Interviewer: The target is a helix-turn-helix protein from Sphingobacteriaceae, possibly a single domain of it.

Target sequence: MDRNIELKVKNVVNNIKRVRKYRNYTQQYVAAKLSISQNTYSKIELGITGLTLECLFQIAVVLDVKVDWLLTIERPTGKDMDSHATLHLIM

Starting nanobody: QVQLQESGGGLVQAGGSLRLSCAASGSIPGLNYMTWYRQAPGKQREWVATMSDDGSPQYASSVEGRFTLSRDNAKNTVYLQMNSLKPEDTAVYYCNLEEITGSYWGQGTQVTVSS

In silico complex, binder last:
């Protein structure tokens, strides 16, 4: 997998973790709602296990979060627009 | 419910300064980011600056070095200090708050920079 793609995936799973912690949910709670083991869910948050599109949508439902919020890899920046994928879902 | 109120716009000479405010009220989720956009007549809305939930500001290249974004968490207010203003900065400036379930906009404040 391309190094840049790995970093983008890592950012998405980090956003999942941030929302989970914001909701004060444990990994065990989210895993139970997804009908998977906590160990499997932990690997998803670590970026070790591939995240399917279906699983991403299911996580967004469990966390009650906009999918586009989870997919926002980089916040807007004026510093280096040429080297960043600007995910402005607001446009 | 989040409500945003912009203020601080007005008419200023080129080279001058203005300070815009965006006050958020209501039930404001802690995981959010607040963004200034601007729109000149007949043009598309343009991203200006964003304050993320960790307090790190980011700027469009066209304003970096001239504009400074700050946040007062106790007041749930972001400020956009605009220095060295140019006629091309003339626009309606809009405040946006994005949080994990919703997006909210203010009504905008007019900034006019005369040469």
């Amino acid at each position: 997998m391309d190094r840049n793609i790995e970093l983008k995936v890592k950012n998405v799973v980090n956003n999942i973790k941030r929302v989970r912690k914001y909701r004060n949910y444990t990994q065990q709670y989210v895993a139970a709602k997804l009908s998977i083991s906590q160990n499997t869910y932990s690997k998803i948050e670590l970026g070790i296990t591939g995240l399917t599109l279906e699983c991403l949508f299911q996580i967004a439902v469990v966390l009650d979060v906009k999918v586009d919020w989870l997919l926002t890899i980089e916040r807007p920046t004026g510093k280096d627009m040429d080297s960043h994928a600007t995910l402005h879902l607001i446009m | 419910q989040v409500q945003l109120q912009e203020s601080g716009g007005g008419l200023v000479q080129a080279g001058g300064s203005l300070r815009l405010s965006c006050a958020a009220s209501g039930s404001i989720p802690g995981l959010n980011y607040m963004t200034w956009y601007r729109q000149a007549p007949g043009k598309q809305r343009e991203w200006v600056a964003t304050m993320s939930d960790d307090g790190s500001p980011q700027y469009a290249s066209s304003v970096e070095g001239r504009f400074t974004l700050s946040r007062d968490n106790a007041k749930n207010t972001v400020y956009l200090q605009m220095n060295s203003l140019k006629p091309e900065d003339t626009a309606v400036y809009y405040c946006n708050l994005e949080e994990i379930t919703g997006s909210y906009w203010g009504q905008g404040t007019q900034v006019t920079v005369s040469s």

Designer: Every structure and binding outcome here comes from computation rather than experiment.

Interviewer: The first mutant is P29S+P57Q+I100L, one swap in each CDR. What do the old residues touch, and what happens?

Designer: The starting design has no reliable placement, so their contacts are unknown. Predicted binding is stronger, and the mutant becomes the reference. L100 packs against target V19, Y22, V65 and W69 and forms a backbone hydrogen bond with target K66. S29 rests on target Y22, while Q57 finds no lasting partner. Leucine plausibly suits that hydrophobic patch, though the swaps share the credit.

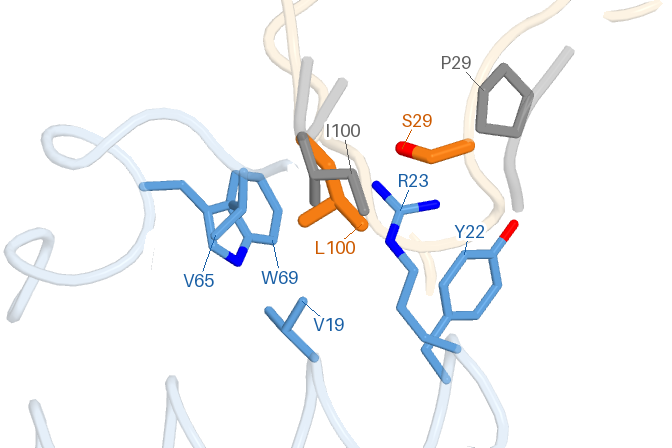
Binder swaps I100L+P29S, old side chains gray and new ones orange, with target V19, Y22, V65 and W69 in blue. Only one of the repeated predictions is pictured each time, with dashes for its possible hydrogen bonds; the description keeps to bonds found in a majority of the models.

Interviewer: Next is T35G+Y59L+T101W. Binder T35 grazes target P76, Y59 has no regular contact, and T101 in CDR3 lies against target D64.

Designer: It scores below the reference and has no dependable pose. Tryptophan may be too bulky beside D64, or glycine may loosen the nanobody's fold, but these effects can't be separated.

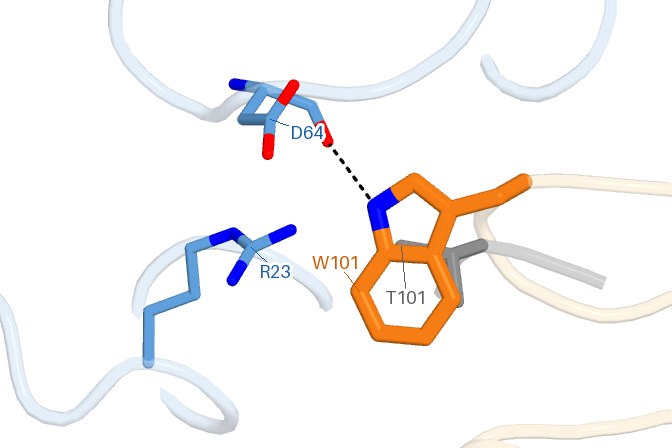
Binder swap T101W with target R23 and D64.

Interviewer: What about Y33Q+S56G+E98R? Y33 in CDR1 covers target W69, R75 and P76, S56 in CDR2 has no steady partner, and E98 in CDR3 forms a salt bridge with target K66.

Designer: Predicted affinity is higher, so all three carry forward. The pose shifts, and R98 forms a salt bridge with target D68, hydrogen-bonds to its backbone and to T72, and leans on I73. Q33 meets target I73 and hydrogen-bonds to the E74 backbone, while G56 brushes target P76. Binder D53 leaves target R18 and joins binder D54 in pairing with target R75, and binder G102 loses its bond to target K66. Better charge matching may explain the gain.

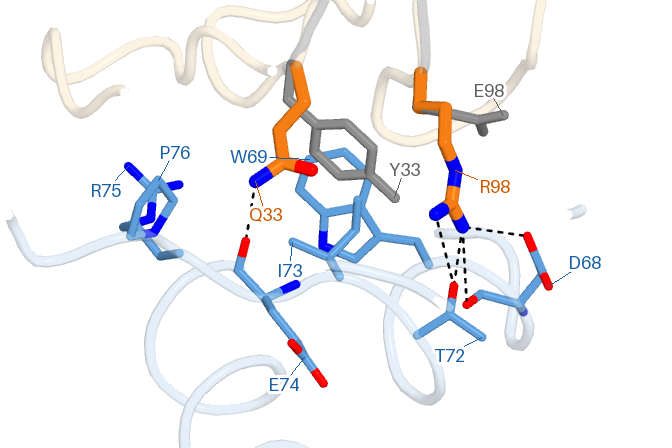
Y33Q+E98R, the old binder laid onto the new pose, with target D68, T72, I73, E74 and R75.

Interviewer: L31A changes a CDR1 leucine that nestles among target R18, V19, Y22 and W69. How does it fare?

Designer: Predicted binding is far weaker, and the binder can no longer be placed with confidence. Alanine is probably too short to cover that largely hydrophobic surface.

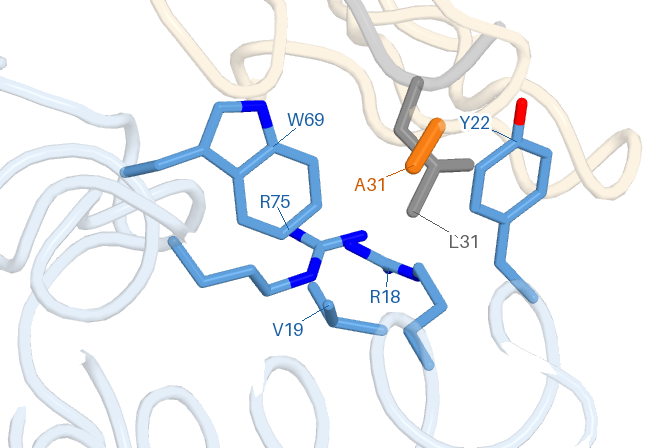
Binder swap L31A with target R18, V19, Y22 and W69.

Interviewer: And L31F+S52R+R98S? That involves the same leucine, S52 in CDR2, which skims target E74, R75 and P76, and the arginine holding target D68, T72 and I73.

Designer: The combination is predicted to be severely damaging, with no trustworthy pose. Serine cannot replace arginine's salt bridge, R52 might repel target R75, and phenylalanine might fit the leucine's site poorly. Any of these could be responsible.

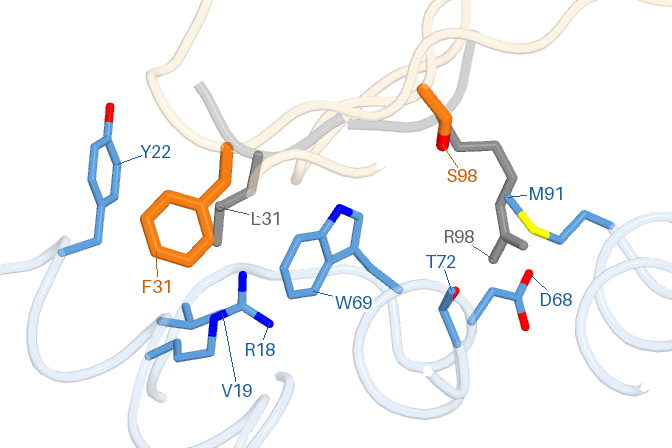
Binder swaps L31F+R98S with target V19, Y22, D68, W69 and T72.

Interviewer: D53T comes alone. In the reference, this CDR2 aspartate has a salt bridge to target R75.

Designer: Predicted affinity is much lower, and no clear binding mode emerges. Threonine is neutral and branched near the backbone, so it may cost both the charge pairing and the loop's shape.

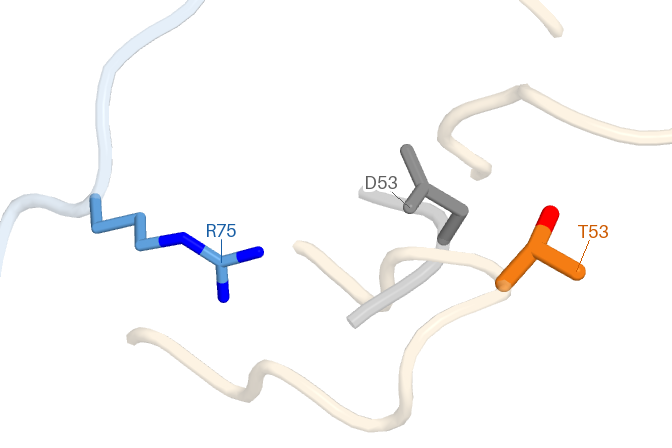
Binder swap D53T with target R75.

Interviewer: How about S29V+S52D+G102A? All three make light contacts: S29 with target Y22, S52 with target E74, R75 and P76, and G102 in CDR3 with target K66.

Designer: This mutant scores far below the reference. Its placement is too uncertain for contacts to explain why. Small residues may be needed for room or loop geometry even where they touch little.

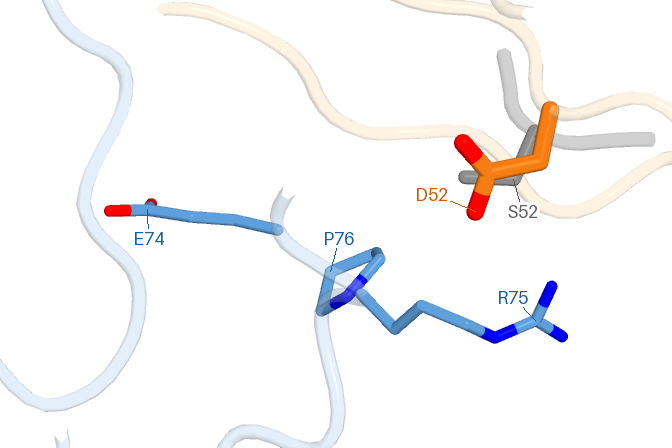
Binder swap S52D with target E74, R75 and P76.

Interviewer: Q33Y+R98E+L100I restores three starting residues. At present Q33 contacts target I73 and E74, R98 holds target D68, T72 and I73, and L100 sits in the hydrophobic patch.

Designer: These swaps are expected to reduce affinity. I100 keeps the leucine's contacts, but the pose shifts, with Y33 on target W69 and E98 paired with target K66. Binder T50 gains target P76, and G102 regains its bond to K66. However, binder L31 leaves target R18, and target R75 loses its bridge to D53 and its packing with D54. That suggests positions 33 and 98 matter more than the leucine, although none is isolated.

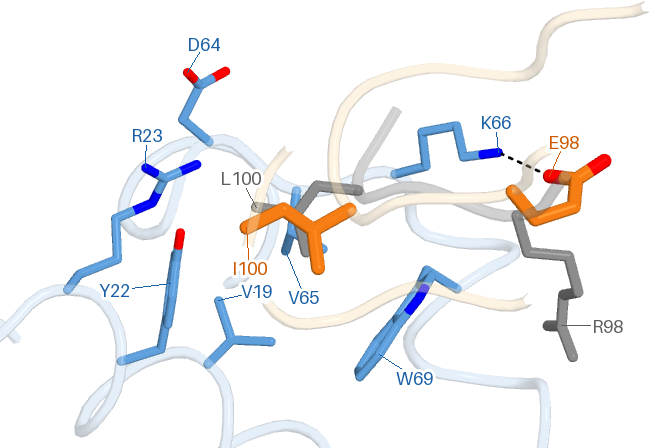
Binder swaps L100I+R98E with target V19, Y22, V65, K66 and W69.

Interviewer: Then G30E+D53T+R98K. The backbone of G30 in CDR1 hydrogen-bonds to target Y22, D53 pairs with target R75, and R98 bonds to target D68 and T72.

Designer: Predicted binding is much weaker, without a settled pose. D53T is already very damaging alone in the predictions, so this says little about glutamate at 30 or whether lysine can stand in for arginine.

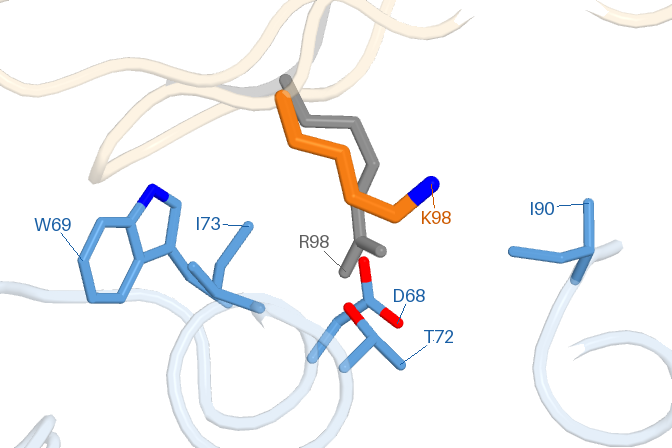
Binder swap R98K with target D68, T72 and I73.

Interviewer: N96Y sits at the base of CDR3, where the asparagine has no consistent target contact. What does it do?

Designer: It is predicted to be advantageous and joins the reference. Y96 has no consistent target contact either, but binder framework residue R45 now packs against target M91. The effect may be indirect, since the tyrosine's own contacts don't explain it.

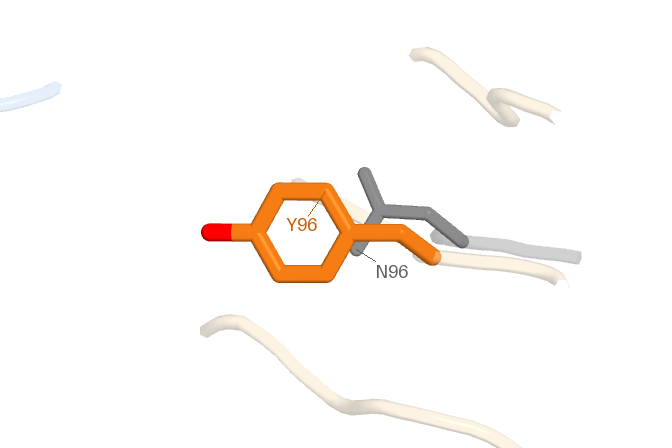
Binder swap N96Y, with no target residue near enough to draw.

Interviewer: Q57V changes another binder residue without a stable partner, this time in CDR2.

Designer: Predicted affinity is lower, so Q57 stays. V57 grazes target P76, and binder Q58 picks up target H84. Those additions don't account for the decline.

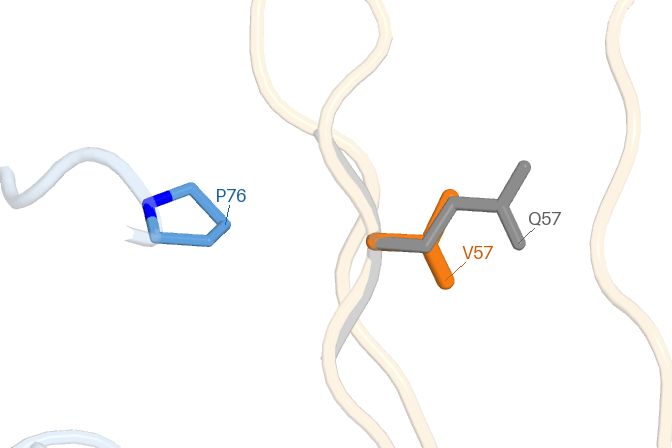
Q57V, the old binder laid onto the new pose, with target P76.

Interviewer: What happens with D53E, at the aspartate paired with target R75?

Designer: It is expected to reduce affinity sharply. E53 pairs with target R18 instead. Binder D54 stops packing against R75, and framework Y37 and R45 both lose target M91. The longer side chain seems to redirect the charge, so keeping an acid here isn't enough.

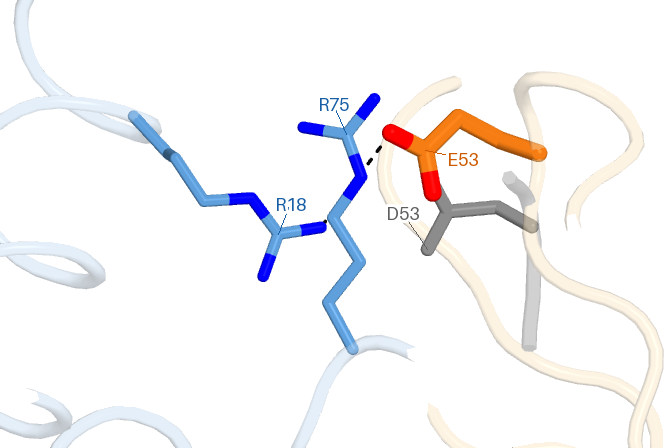
Binder swap D53E with target R18 and R75.

Interviewer: Now Q33Y+Q58S+L100P. Q33 contacts target I73 and E74, Q58 in CDR2 rests on target P76 and M81, and L100 covers target V19, Y22, V65 and W69.

Designer: The mutant scores below the reference. Y33 hydrogen-bonds to target R18 and lies against W69, I73 and P76, while S58 adds packing and a hydrogen bond at target G78. P100 keeps the backbone bond to target K66 but loses V19 and Y22. Target R75 also loses the D53 bridge and D54 packing. These losses probably outweigh the new bonds.

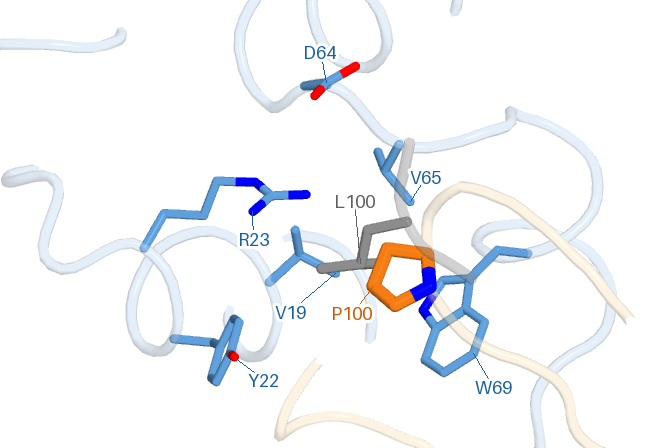
Binder swap L100P with target V19, Y22, V65 and W69.

Interviewer: And S29N+S52E+Y59F? S29 brushes target Y22, S52 brushes target R75, and Y59 has no regular partner.

Designer: Predicted binding is far weaker. E52 packs against R75 without forming a salt bridge, and neither N29 nor F59 holds a contact. Binder D54 loses its packing on R75, and Y37 loses target M91. E52 may crowd out D54, though the other swaps could contribute.

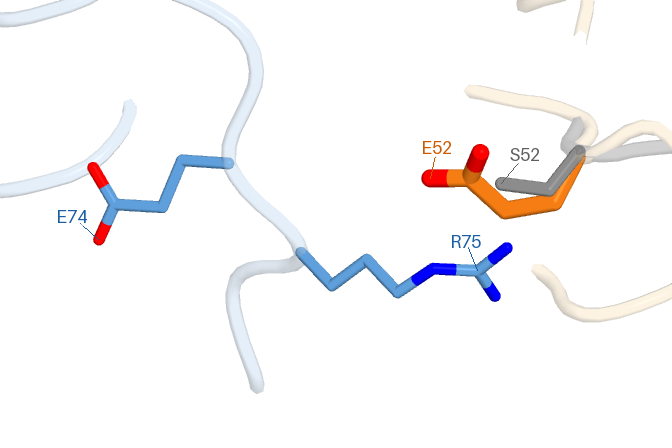
S52E, the old binder laid onto the new pose, with target E74 and R75.

Interviewer: S29F changes only that CDR1 serine at the edge of target Y22.

Designer: It is predicted to be highly damaging. F29 finds no lasting contact, and the pose shifts. Binder G30 loses its bond to target Y22, and Q33 loses target I73 and E74. Binder D53, Q58 and R98 gain contacts with target R18, R75 and T72, respectively. The large ring probably pushes CDR1 out of position.

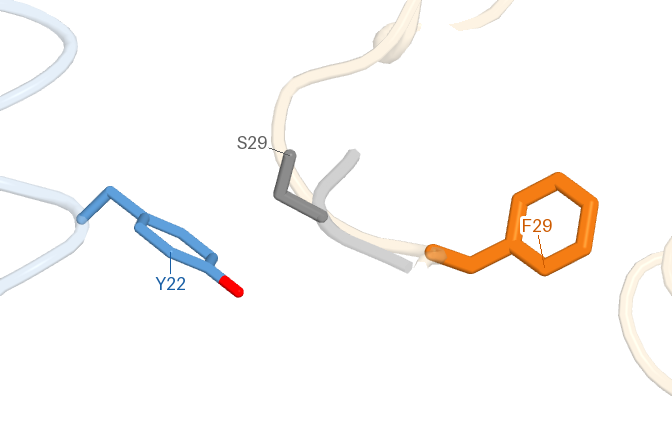
Binder swap S29F with target Y22.

Interviewer: Q58G changes the CDR2 glutamine lying on target P76 and M81. What is the result?

Designer: Predicted affinity is higher, and this becomes the reference. G58 only skims target P76, G78 and K79, but the pose shifts and binder T50 settles onto P76. Removing the side chain may let that target loop sit more comfortably. Binder Y37 loses target M91, and D53 loses its bridge to target R75, so that bridge appears dispensable in this pose.

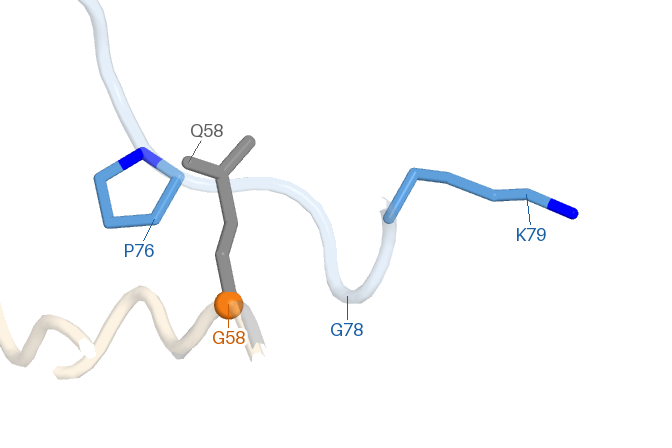
Q58G, the old binder laid onto the new pose, with target P76, G78 and K79.

Interviewer: What about S103E, at a CDR3 serine in light contact with target K66?

Designer: It is predicted to be tolerated, with essentially no change, and the reference keeps serine. E103 still only grazes K66, and binder R45 loses target M91. No salt bridge forms, which may be why the opposite charge brings no gain.

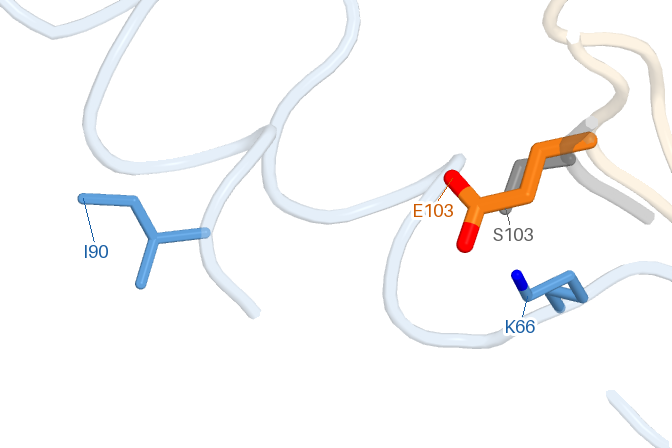
Binder swap S103E with target K66 and I90.

Interviewer: L100Y returns to the leucine on target V19, Y22, V65 and W69.

Designer: Predicted affinity is much lower. Y100 keeps those contacts and the backbone bond to target K66, and adds packing and a hydrogen bond with target R23. Binder T101, however, loses target D64. The larger, more polar ring may strain CDR3's fit despite its extra contacts.

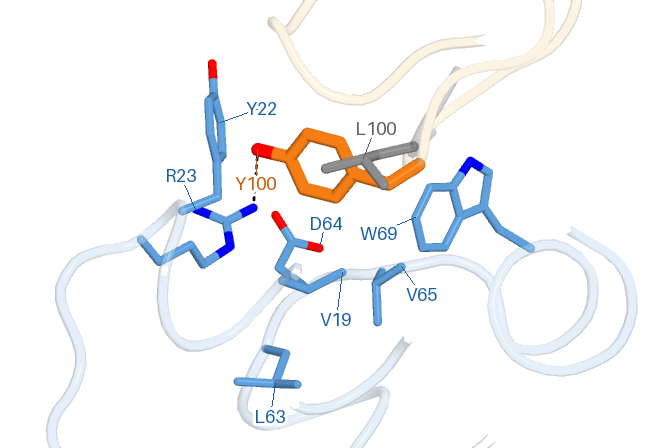
Binder swap L100Y with target V19, Y22, R23, D64, V65 and W69.

Interviewer: And G56R, at the CDR2 glycine that lightly touches target R75 and P76?

Designer: It scores far below the reference. R56 presses against target R75, bringing two positive charges together. Binder D54 loses its packing there, and R45 loses target M91. Repulsion and crowding are the likely causes.

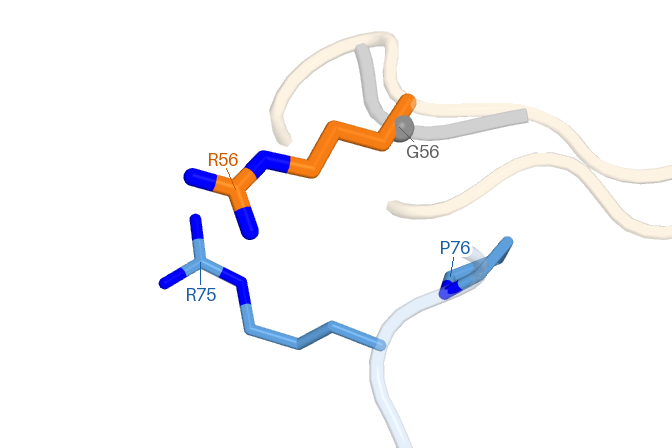
Binder swap G56R with target R75 and P76.

Interviewer: Which design is best overall?

Designer: The one carrying P29S+Y33Q+S56G+P57Q+Q58G+N96Y+E98R+I100L. Its predicted binding is far stronger than the starting design's, and its interface is modelled with confidence.

Final sequence: QVQLQESGGGLVQAGGSLRLSCAASGSISGLNQMTWYRQAPGKQREWVATMSDDGGQGYASSVEGRFTLSRDNAKNTVYLQMNSLKPEDTAVYYCYLRELTGSYWGQGTQVTVSS

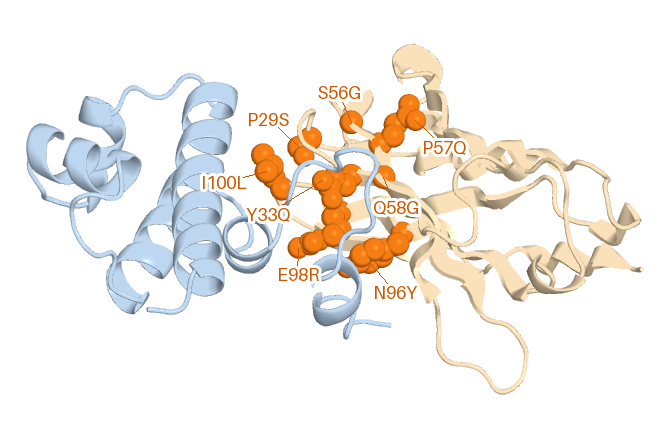
The whole final complex, target pale blue and binder pale orange, with side chains that differ from the start as orange spheres.

Interviewer: So what does this target want from a binder?

Designer: The predictions favor medium-sized hydrophobic side chains, here leucines, at binder positions 31 and 100 against target V19, Y22 and W69. Backbone bonds from G30 to target Y22 and from L100 to target K66 flank that patch. Around it, they favor R98 facing target D68 and T72, Q33 beside target I73 and E74, and an acidic CDR2 that keeps aspartate at 53 and pairs D54 with target R75. Glycine is favored at 58, with binder T50 and S52 on target P76, and so is tyrosine at 96, for unclear reasons. The framework also takes part: W47 and S61 meet target D80, while Y37, R45 and W105 cover the stretch around target H88 and M91.

The predictions argue against shrinking binder L31, putting a large ring at 29 or 100, or placing positive charge at 56 beside target R75. They also disfavor valine at 57 and either threonine or glutamate at 53. Extra contacts alone are a poor guide here, since several mutants gain them while their predicted affinity falls.